# Mutating a minibinder against a DUF1877 family protein

The target was a DUF1877 family protein from Acidobacteriota.

Target sequence: MAQPFEAGDDLIFQLESGFGLLRVLAVEQHEGTTVWHLLAYEELFPDVETAEAALAQAGALHPRVRHMALTDRAFERTPAAKLGNRPVTEDELAGYREWLKTVERLISDRSALLMLGLR

Starting minibinder: MELTDAQMFALYARFRRPYRRLFGGDINPAFHPREFARRFSRALREAGAGEWVVEYDERKRRFVLLRR

Modelled complex:
């Protein structure tokens, strides 16, 4: 199995007190490892069903972090599941494209929760 | 019974406390589906729902809920 998720996936992930939503912008192979390019929404949900409803509602979701680059190790520690897939828009890719232009191109080995400052 | 990823995750959320008590933390089921299913089944037994078993069907790449 090369990868558990793909570009355009909407993922539910579990927090201590609820759920958040992540968006897979791109999946990149770099030197034999996978790099996950993600966007995180600011909204939090009490259950999976409420999060699914928000995905279906135009204007319900607002980006909190427009781009994170995470390793497999970072993502392995965050329980997450696919809710669906939608085509990634050009507007959604803006943060990823800015990252591609940076010299540093930082890739985090820290969990998504730590990157978002959540518990 | 086959579970969608969303259904599996919603069910897991109801048993996450006993799961974490037993195993000290979580793993991402997309990275380690067979181990996740084994742990989840044990958490079900500890929570009094031991008539149910979670397995991972490798061919369909789906979690399956079974009654014993």
């Amino acid at each position: 199995m090369a990868q558990p998720f793909e570009a355009g996936d909407d993922l539910i992930f579990q927090l201590e007190s609820g759920f958040g939503l992540l968006r897979v912008l791109a999946v990149e192979q770099h030197e034999g490892t996978t790099v996950w390019h993600l966007l995180a929404y600011e909204e939090l949900f009490p259950d999976v069903e409420t999060a699914e409803a928000a995905l279906a509602q135009a204007g319900a979701l607002h980006p909190r972090v427009r781009h994170m680059a995470l390793t497999d190790r970072a993502f392995e520690r965050t329980p997450a599941a696919k809710l669906g897939n939608r085509p990634v828009t050009e507007d959604e890719l803006a943060g990823y494209r800015e990252w591609l232009k940076t010299v540093e191109r930082l890739i985090s080995d820290r969990s998504a929760l730590l990157m978002l400052g959540l518990r | 019974m086959e579970l969608t990823d969303a259904q599996m995750f919603a069910l897991y959320a109801r048993f996450r406390r006993p799961y974490r008590r037993l195993f000290g933390g979580d793993i991402n089921p997309a990275f380690h589906p067979r181990e996740f299913a084994r742990r989840f089944s044990r958490a079900l037994r500890e929570a009094g729902a031991g008539e149910w078993v979670v397995e991972y069907d490798e061919r369909k790449r789906r979690f399956v809920l079974l009654r014993r």

Nothing here was measured; every structure and outcome is a computed prediction.

## D5Q and F31H

The first mutant combined D5Q with F31H, and predicted binding weakened relative to the starting design. Binder Asp5, in the first helix, had only grazed target Ala81 and Lys82, whereas loop residue Phe31 had nestled among target Pro4, Trp36, Asp72, Phe75 and Glu76. Smaller, more polar histidine may have suited that partly aromatic patch poorly, but the mutant could not be placed reliably, and neither mutation was tested alone.

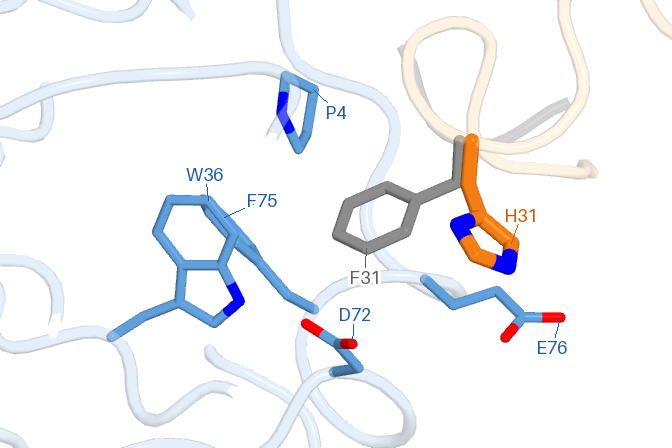
F31H overlaid on the earlier design's pose, with the old side chain gray, the new one orange, and target Pro4, Trp36, Asp72, Phe75 and Glu76 blue. Throughout, dashed lines are the polar contacts of just the one model drawn; some don't hold up in repeat predictions, and the text doesn't count them.

## A6K and A30E

After A6K and A30E, the predicted affinity was lower than that of the start. In the binder, helical Ala6 had brushed target Val48, Glu52, Lys82 and Leu83, while loop residue Ala30 had rested on target Pro4 and Phe5. No dependable complex emerged. Long, charged side chains could have been hard to accommodate at either site.

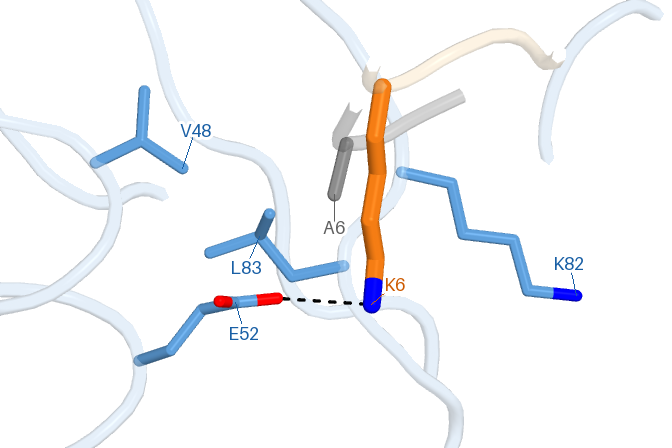
A6K with target Val48, Glu52, Lys82 and Leu83.

## I27R and A30L

Grafting I27R and A30L onto the starting design loosened its modelled grip. Both changed the binder loop, where Ile27 had lightly touched target Glu76 and Pro79, and Ala30 had met target Pro4 and Phe5. The mutant's position was uncertain, so contacts could not explain the decline. The start remained the best design so far.

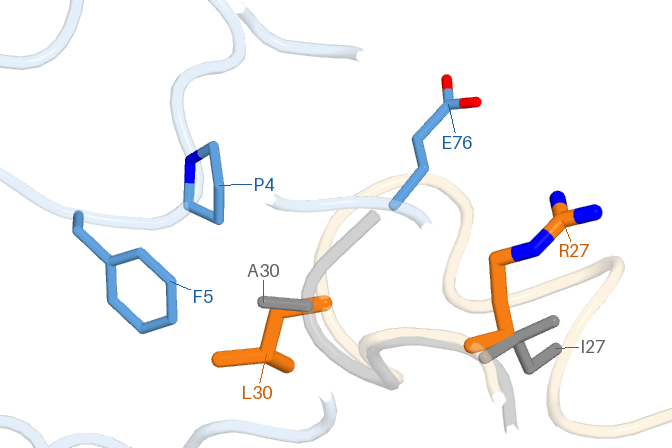
A30L and I27R with target Pro4, Phe5 and Glu76.

## F9L

F9L against the starting design gave the predicted advantage to the mutant, which was carried forward. From the binder's first helix, Phe9 had contacted target Ile12, Phe13, Gln14, Phe19, Pro79, Ala80 and Ala81. Leucine kept all of these except Phe13 and Gln14.

Binder Tyr12 and Pro29 also settled against target Pro79, while binder Ala10 lost its contact with target Val48. Leucine is hydrophobic but less bulky than phenylalanine, so it may have covered this largely nonpolar patch while letting its neighbours approach more closely.

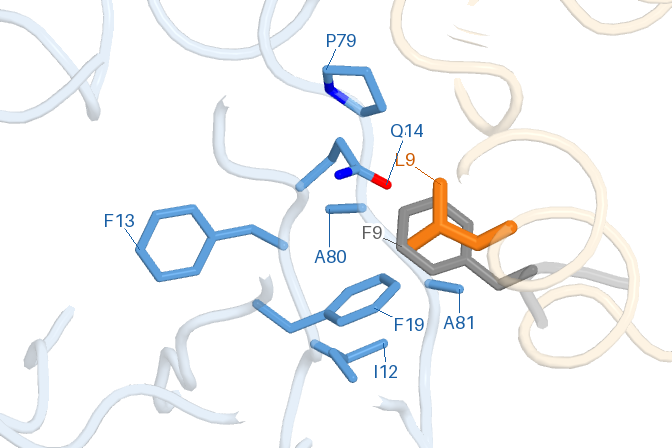
F9L with target Ile12, Phe13, Gln14, Phe19, Pro79, Ala80 and Ala81.

## A30L and F31Y

The modelled interface after A30L and F31Y was plausibly more stable than with F9L alone, and both mutations were kept. Where binder Ala30 had touched target Phe5, the longer leucine reached target Ala80, Ala81 and Lys82. Binder Tyr31 retained target Pro4, Asp72 and Phe75, exchanged Trp36 and Glu76 for Phe5, and formed a hydrogen bond to Asp72.

Elsewhere, binder Asp5 and Ala10 gained contact with target Ala81 and Val48, respectively. Binder Asn28 left target Pro79, and binder His32 lost its packing and hydrogen bond with target Glu76. The extra nonpolar surface and new hydroxyl could both have helped. A30L had also appeared in a mutant that fared worse, a reminder that a pair's outcome says little about either member.

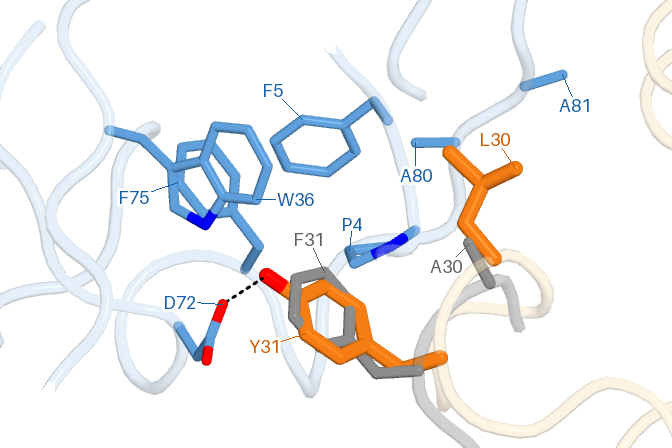
F31Y and A30L with target Pro4, Phe5, Trp36, Asp72, Phe75, Ala80 and Ala81.

## A10R

Introducing A10R brought a steep decline in predicted binding from the best design so far. Binder Ala10 had packed against target Val48; arginine instead lay against target Glu49 and formed a salt bridge with it. Binder Tyr31 also gained a hydrogen bond to target Trp36. These gains did not explain the result. Perhaps the cost of ordering and partly desolvating arginine, together with the lost nonpolar contact, outweighed them.

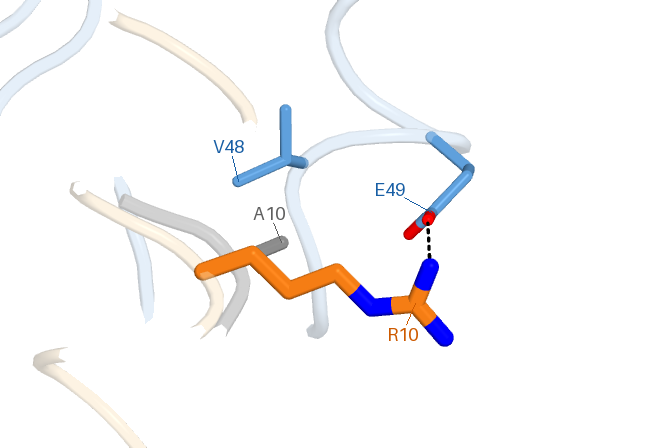
A10R with target Val48 and Glu49.

## R16M and L30Y

For R16M with L30Y, the prediction was much weaker binding than in the best design so far. Binder Arg16, in the first helix, had leaned on target Gln14 and hydrogen-bonded to the backbone of target Leu15, a bond methionine's side chain cannot donate. Binder Leu30 had fitted against target Ala80, Ala81 and Lys82, where tyrosine may have been too bulky. Without a trustworthy model of the complex, either explanation remained possible.

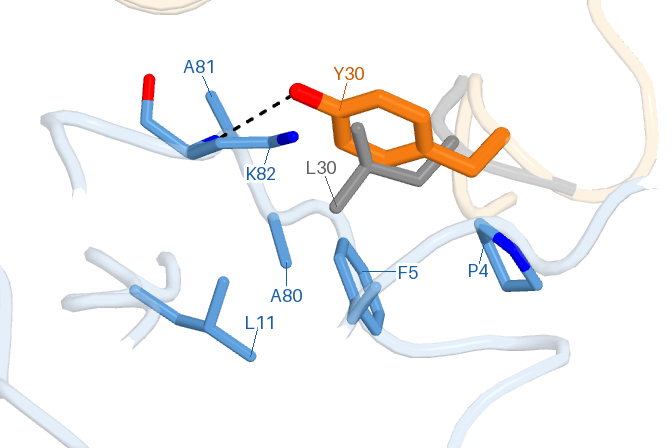
L30Y with target Pro4, Phe5, Leu11, Ala80, Ala81 and Lys82.

## N28F

After N28F, the computed affinity was far lower, and no convincing bound arrangement was found. In the binder loop, Asn28 had hydrogen-bonded to the backbone of target Phe75 and Thr78, packed against Glu76 and Thr78, and shared a backbone-to-backbone hydrogen bond with Glu76. A phenyl ring cannot replace the bonds of an amide, and it needs more room. This single mutation suggested that Asn28 anchored the loop.

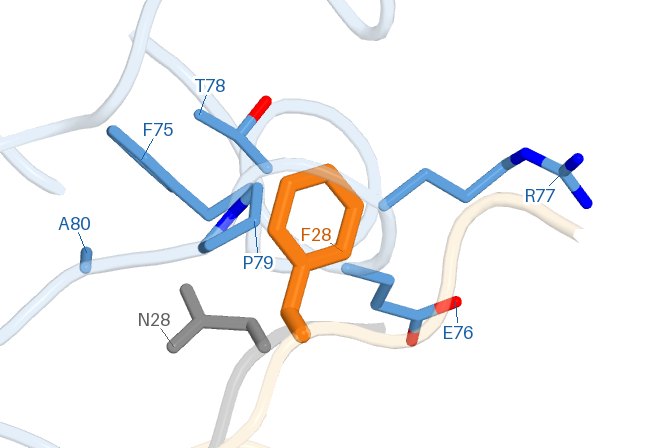
N28F overlaid on the earlier design's pose, with target residues Phe75 through Ala80.

## N28S and A49R

Adding N28S and A49R to the best design so far greatly loosened its predicted hold and left its placement unresolved. Binder Ala49, in another loop, had made no lasting target contact, so suspicion fell on the loss of Asn28. Serine is polar but may have been too short to bridge the backbone of target Phe75 and Thr78. An effect of A49R could not be excluded.

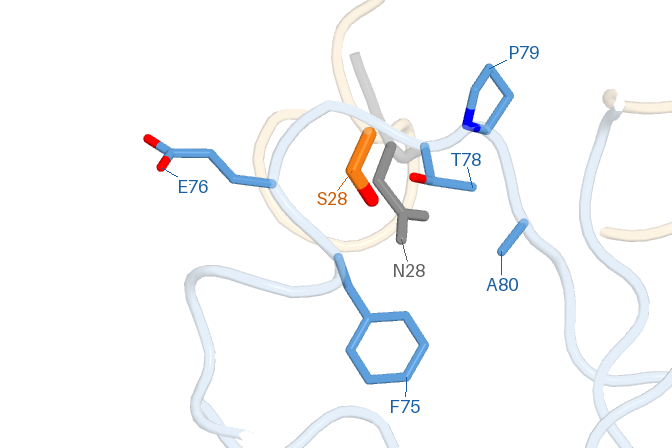
N28S with target Phe75, Glu76, Thr78, Pro79 and Ala80.

## Y12K

Between Y12K and the best design so far, predicted binding favored the existing design by a wide margin. Binder Tyr12, in the first helix, had lain against target Pro79. Aromatic rings often pack well on proline, and a flexible, charged lysine probably made a poor substitute, although the mutant gave no reliable structure to confirm this.

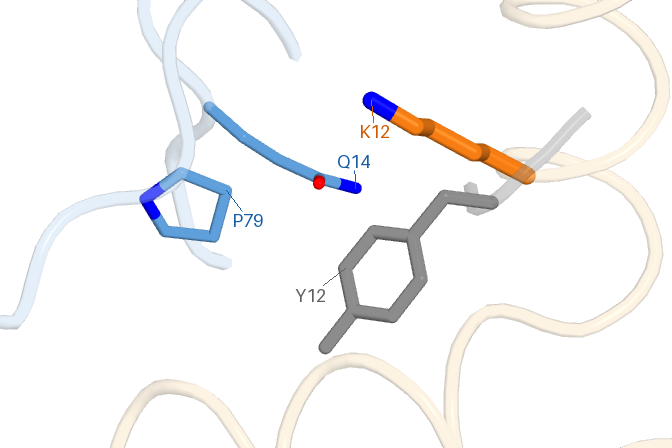
Y12K overlaid on the earlier design's pose, with target Gln14 and Pro79.

## A13S and F40L

With A13S and F40L, the computed interface was plausibly more stable, and this mutant became the best design so far. Binder Ala13 had only skimmed target Gln14 and Phe19. Serine added a hydrogen bond to Gln14, and neighbouring binder Tyr12 gained packing on the same residue. A small hydroxyl seemed well suited to this polar edge of the hydrophobic patch.

Binder position 40, in the second helix, had no persistent target contact before or after. It might have acted through the binder's own fold, so serine could not take sole credit.

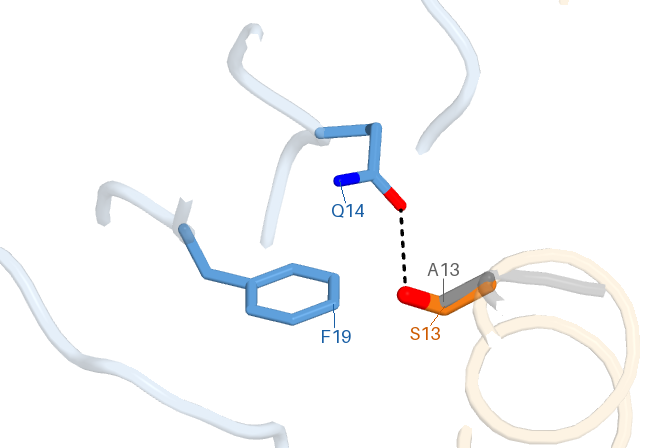
A13S with target Gln14 and Phe19.

## L9F and R20H

Introducing L9F and R20H into that design produced a sharp drop in expected binding, with no well-defined complex. L9F restored the bulkier ring where binder Leu9 had fitted against target Ile12, Phe19, Pro79, Ala80 and Ala81. Farther along the helix, binder Arg20 had formed a salt bridge with target Glu16, which shorter, mostly neutral histidine would struggle to keep. Both mutations may have contributed.

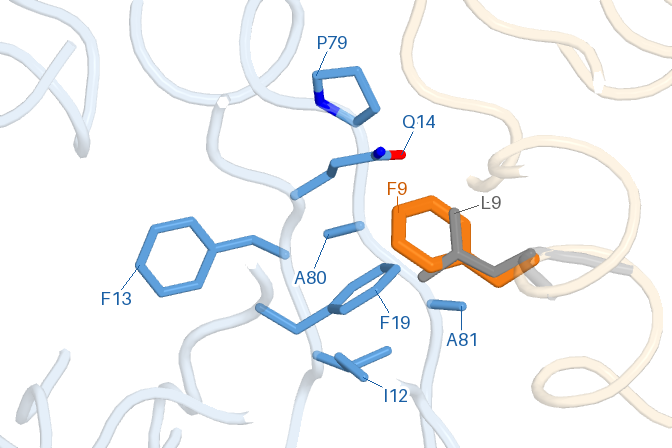
L9F with target Ile12, Phe13, Gln14, Phe19, Pro79, Ala80 and Ala81.

## Y31F and R61I

The prediction for Y31F with R61I was weakened binding relative to the best design so far. Binder Phe31 still packed against target Pro4, Phe5, Asp72 and Phe75 and added Met1 and Glu76, but the hydrogen bond to Asp72 was gone. Binder Arg61, in the second strand, had faintly touched target Ala2, while isoleucine made no steady contact. The missing hydroxyl was a reasonable explanation, though R61I could have mattered too.

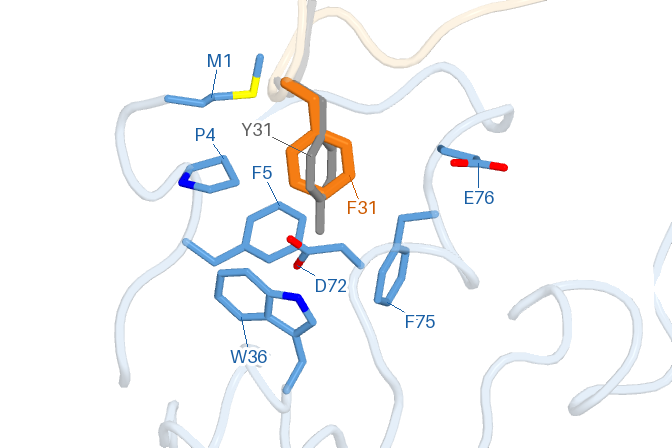
Y31F with target Met1, Pro4, Phe5, Trp36, Asp72, Phe75 and Glu76.

## N28H

After N28H, the predicted affinity was much lower, and the binder could not be positioned with confidence. Histidine can donate and accept hydrogen bonds, but its ring presumably could not meet the backbone of target Phe75 and Thr78 as binder Asn28 had. Shape appeared to matter here as well as polarity.

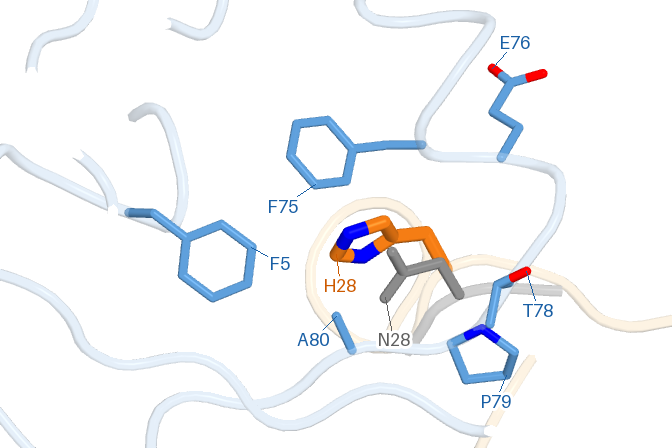
N28H with target Phe5, Phe75, Glu76, Thr78, Pro79 and Ala80.

## R20K and N28R

Grafting R20K and N28R onto the best design so far severely weakened its modelled grip, leaving no credible binding pose. Lysine preserved the charge that binder Arg20 had offered target Glu16, though with less reach. Replacing binder Asn28 with a long arginine against the target backbone was the more drastic change and the likelier cause, but the two were not separated.

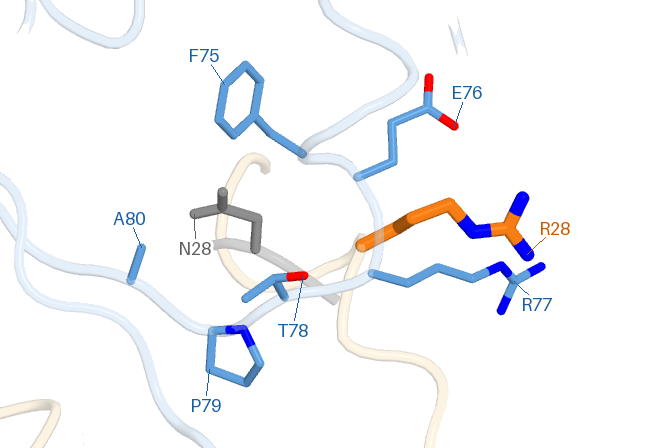
N28R overlaid on the earlier design's pose, with target residues Phe75 through Ala80.

## N28S and Y31F

Setting N28S with Y31F against the best design so far gave a large predicted advantage to the existing design. Binder Ser28 kept only the backbone-to-backbone bond with target Glu76, losing asparagine's packing and its bonds to Phe75 and Thr78. Binder Phe31 stayed on its patch and added target Trp36, but lost the hydrogen bond to Asp72. Binder Ala10 and Leu30 also parted from target Val48 and Ala81, respectively, suggesting that the loop's hydrogen bonds had helped seat the wider interface.

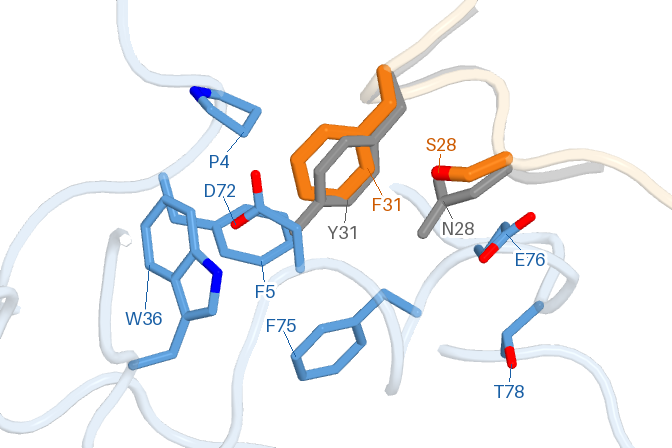
Y31F and N28S with target Pro4, Phe5, Trp36, Asp72, Phe75, Glu76 and Thr78.

## What this target wants from a binder

The best design overall carried F9L, A13S, A30L, F31Y and F40L. It was predicted to bind far better than the start, through a confidently modelled interface.

Final sequence: MELTDAQMLALYSRFRRPYRRLFGGDINPLYHPREFARRLSRALREAGAGEWVVEYDERKRRFVLLRR

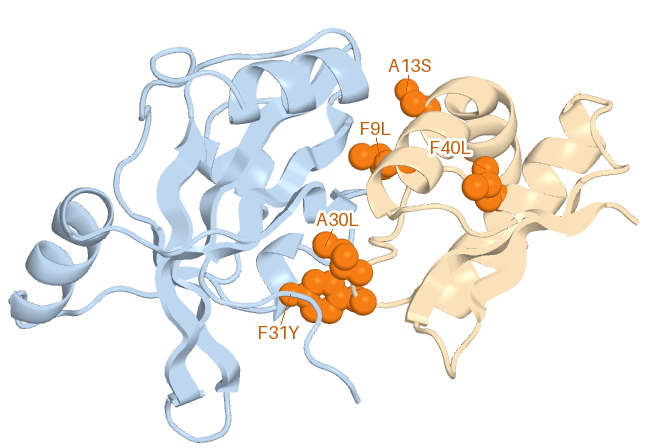
The final complex, with the target pale blue, the binder pale orange and the side chains that differ from the start as orange spheres.

Along the binder's first helix, the predictions favored leucine at position 9 for the hydrophobic patch around target Ile12 and Phe19, small Ala10 beside target Val48, and aromatic Tyr12 on target Pro79. The favored design bordered these with polar contacts: binder Ser13 hydrogen-bonded to target Gln14, and binder Arg16 and Arg20 formed salt bridges with target Glu16.

In the binder loop, the clearest preference was for Asn28, whose amide matched the target backbone at Phe75 and Thr78; every mutant that replaced it fared far worse. Evidence from paired mutations also favored binder Leu30 against target Phe5 and Ala80 through Lys82, and binder Tyr31, with a ring for packing and a hydroxyl for target Asp72. The predictions argued against phenylalanine at binder position 9, long positive side chains at 10 or 12, and giving up the hydrogen bonds made at 28 and 31.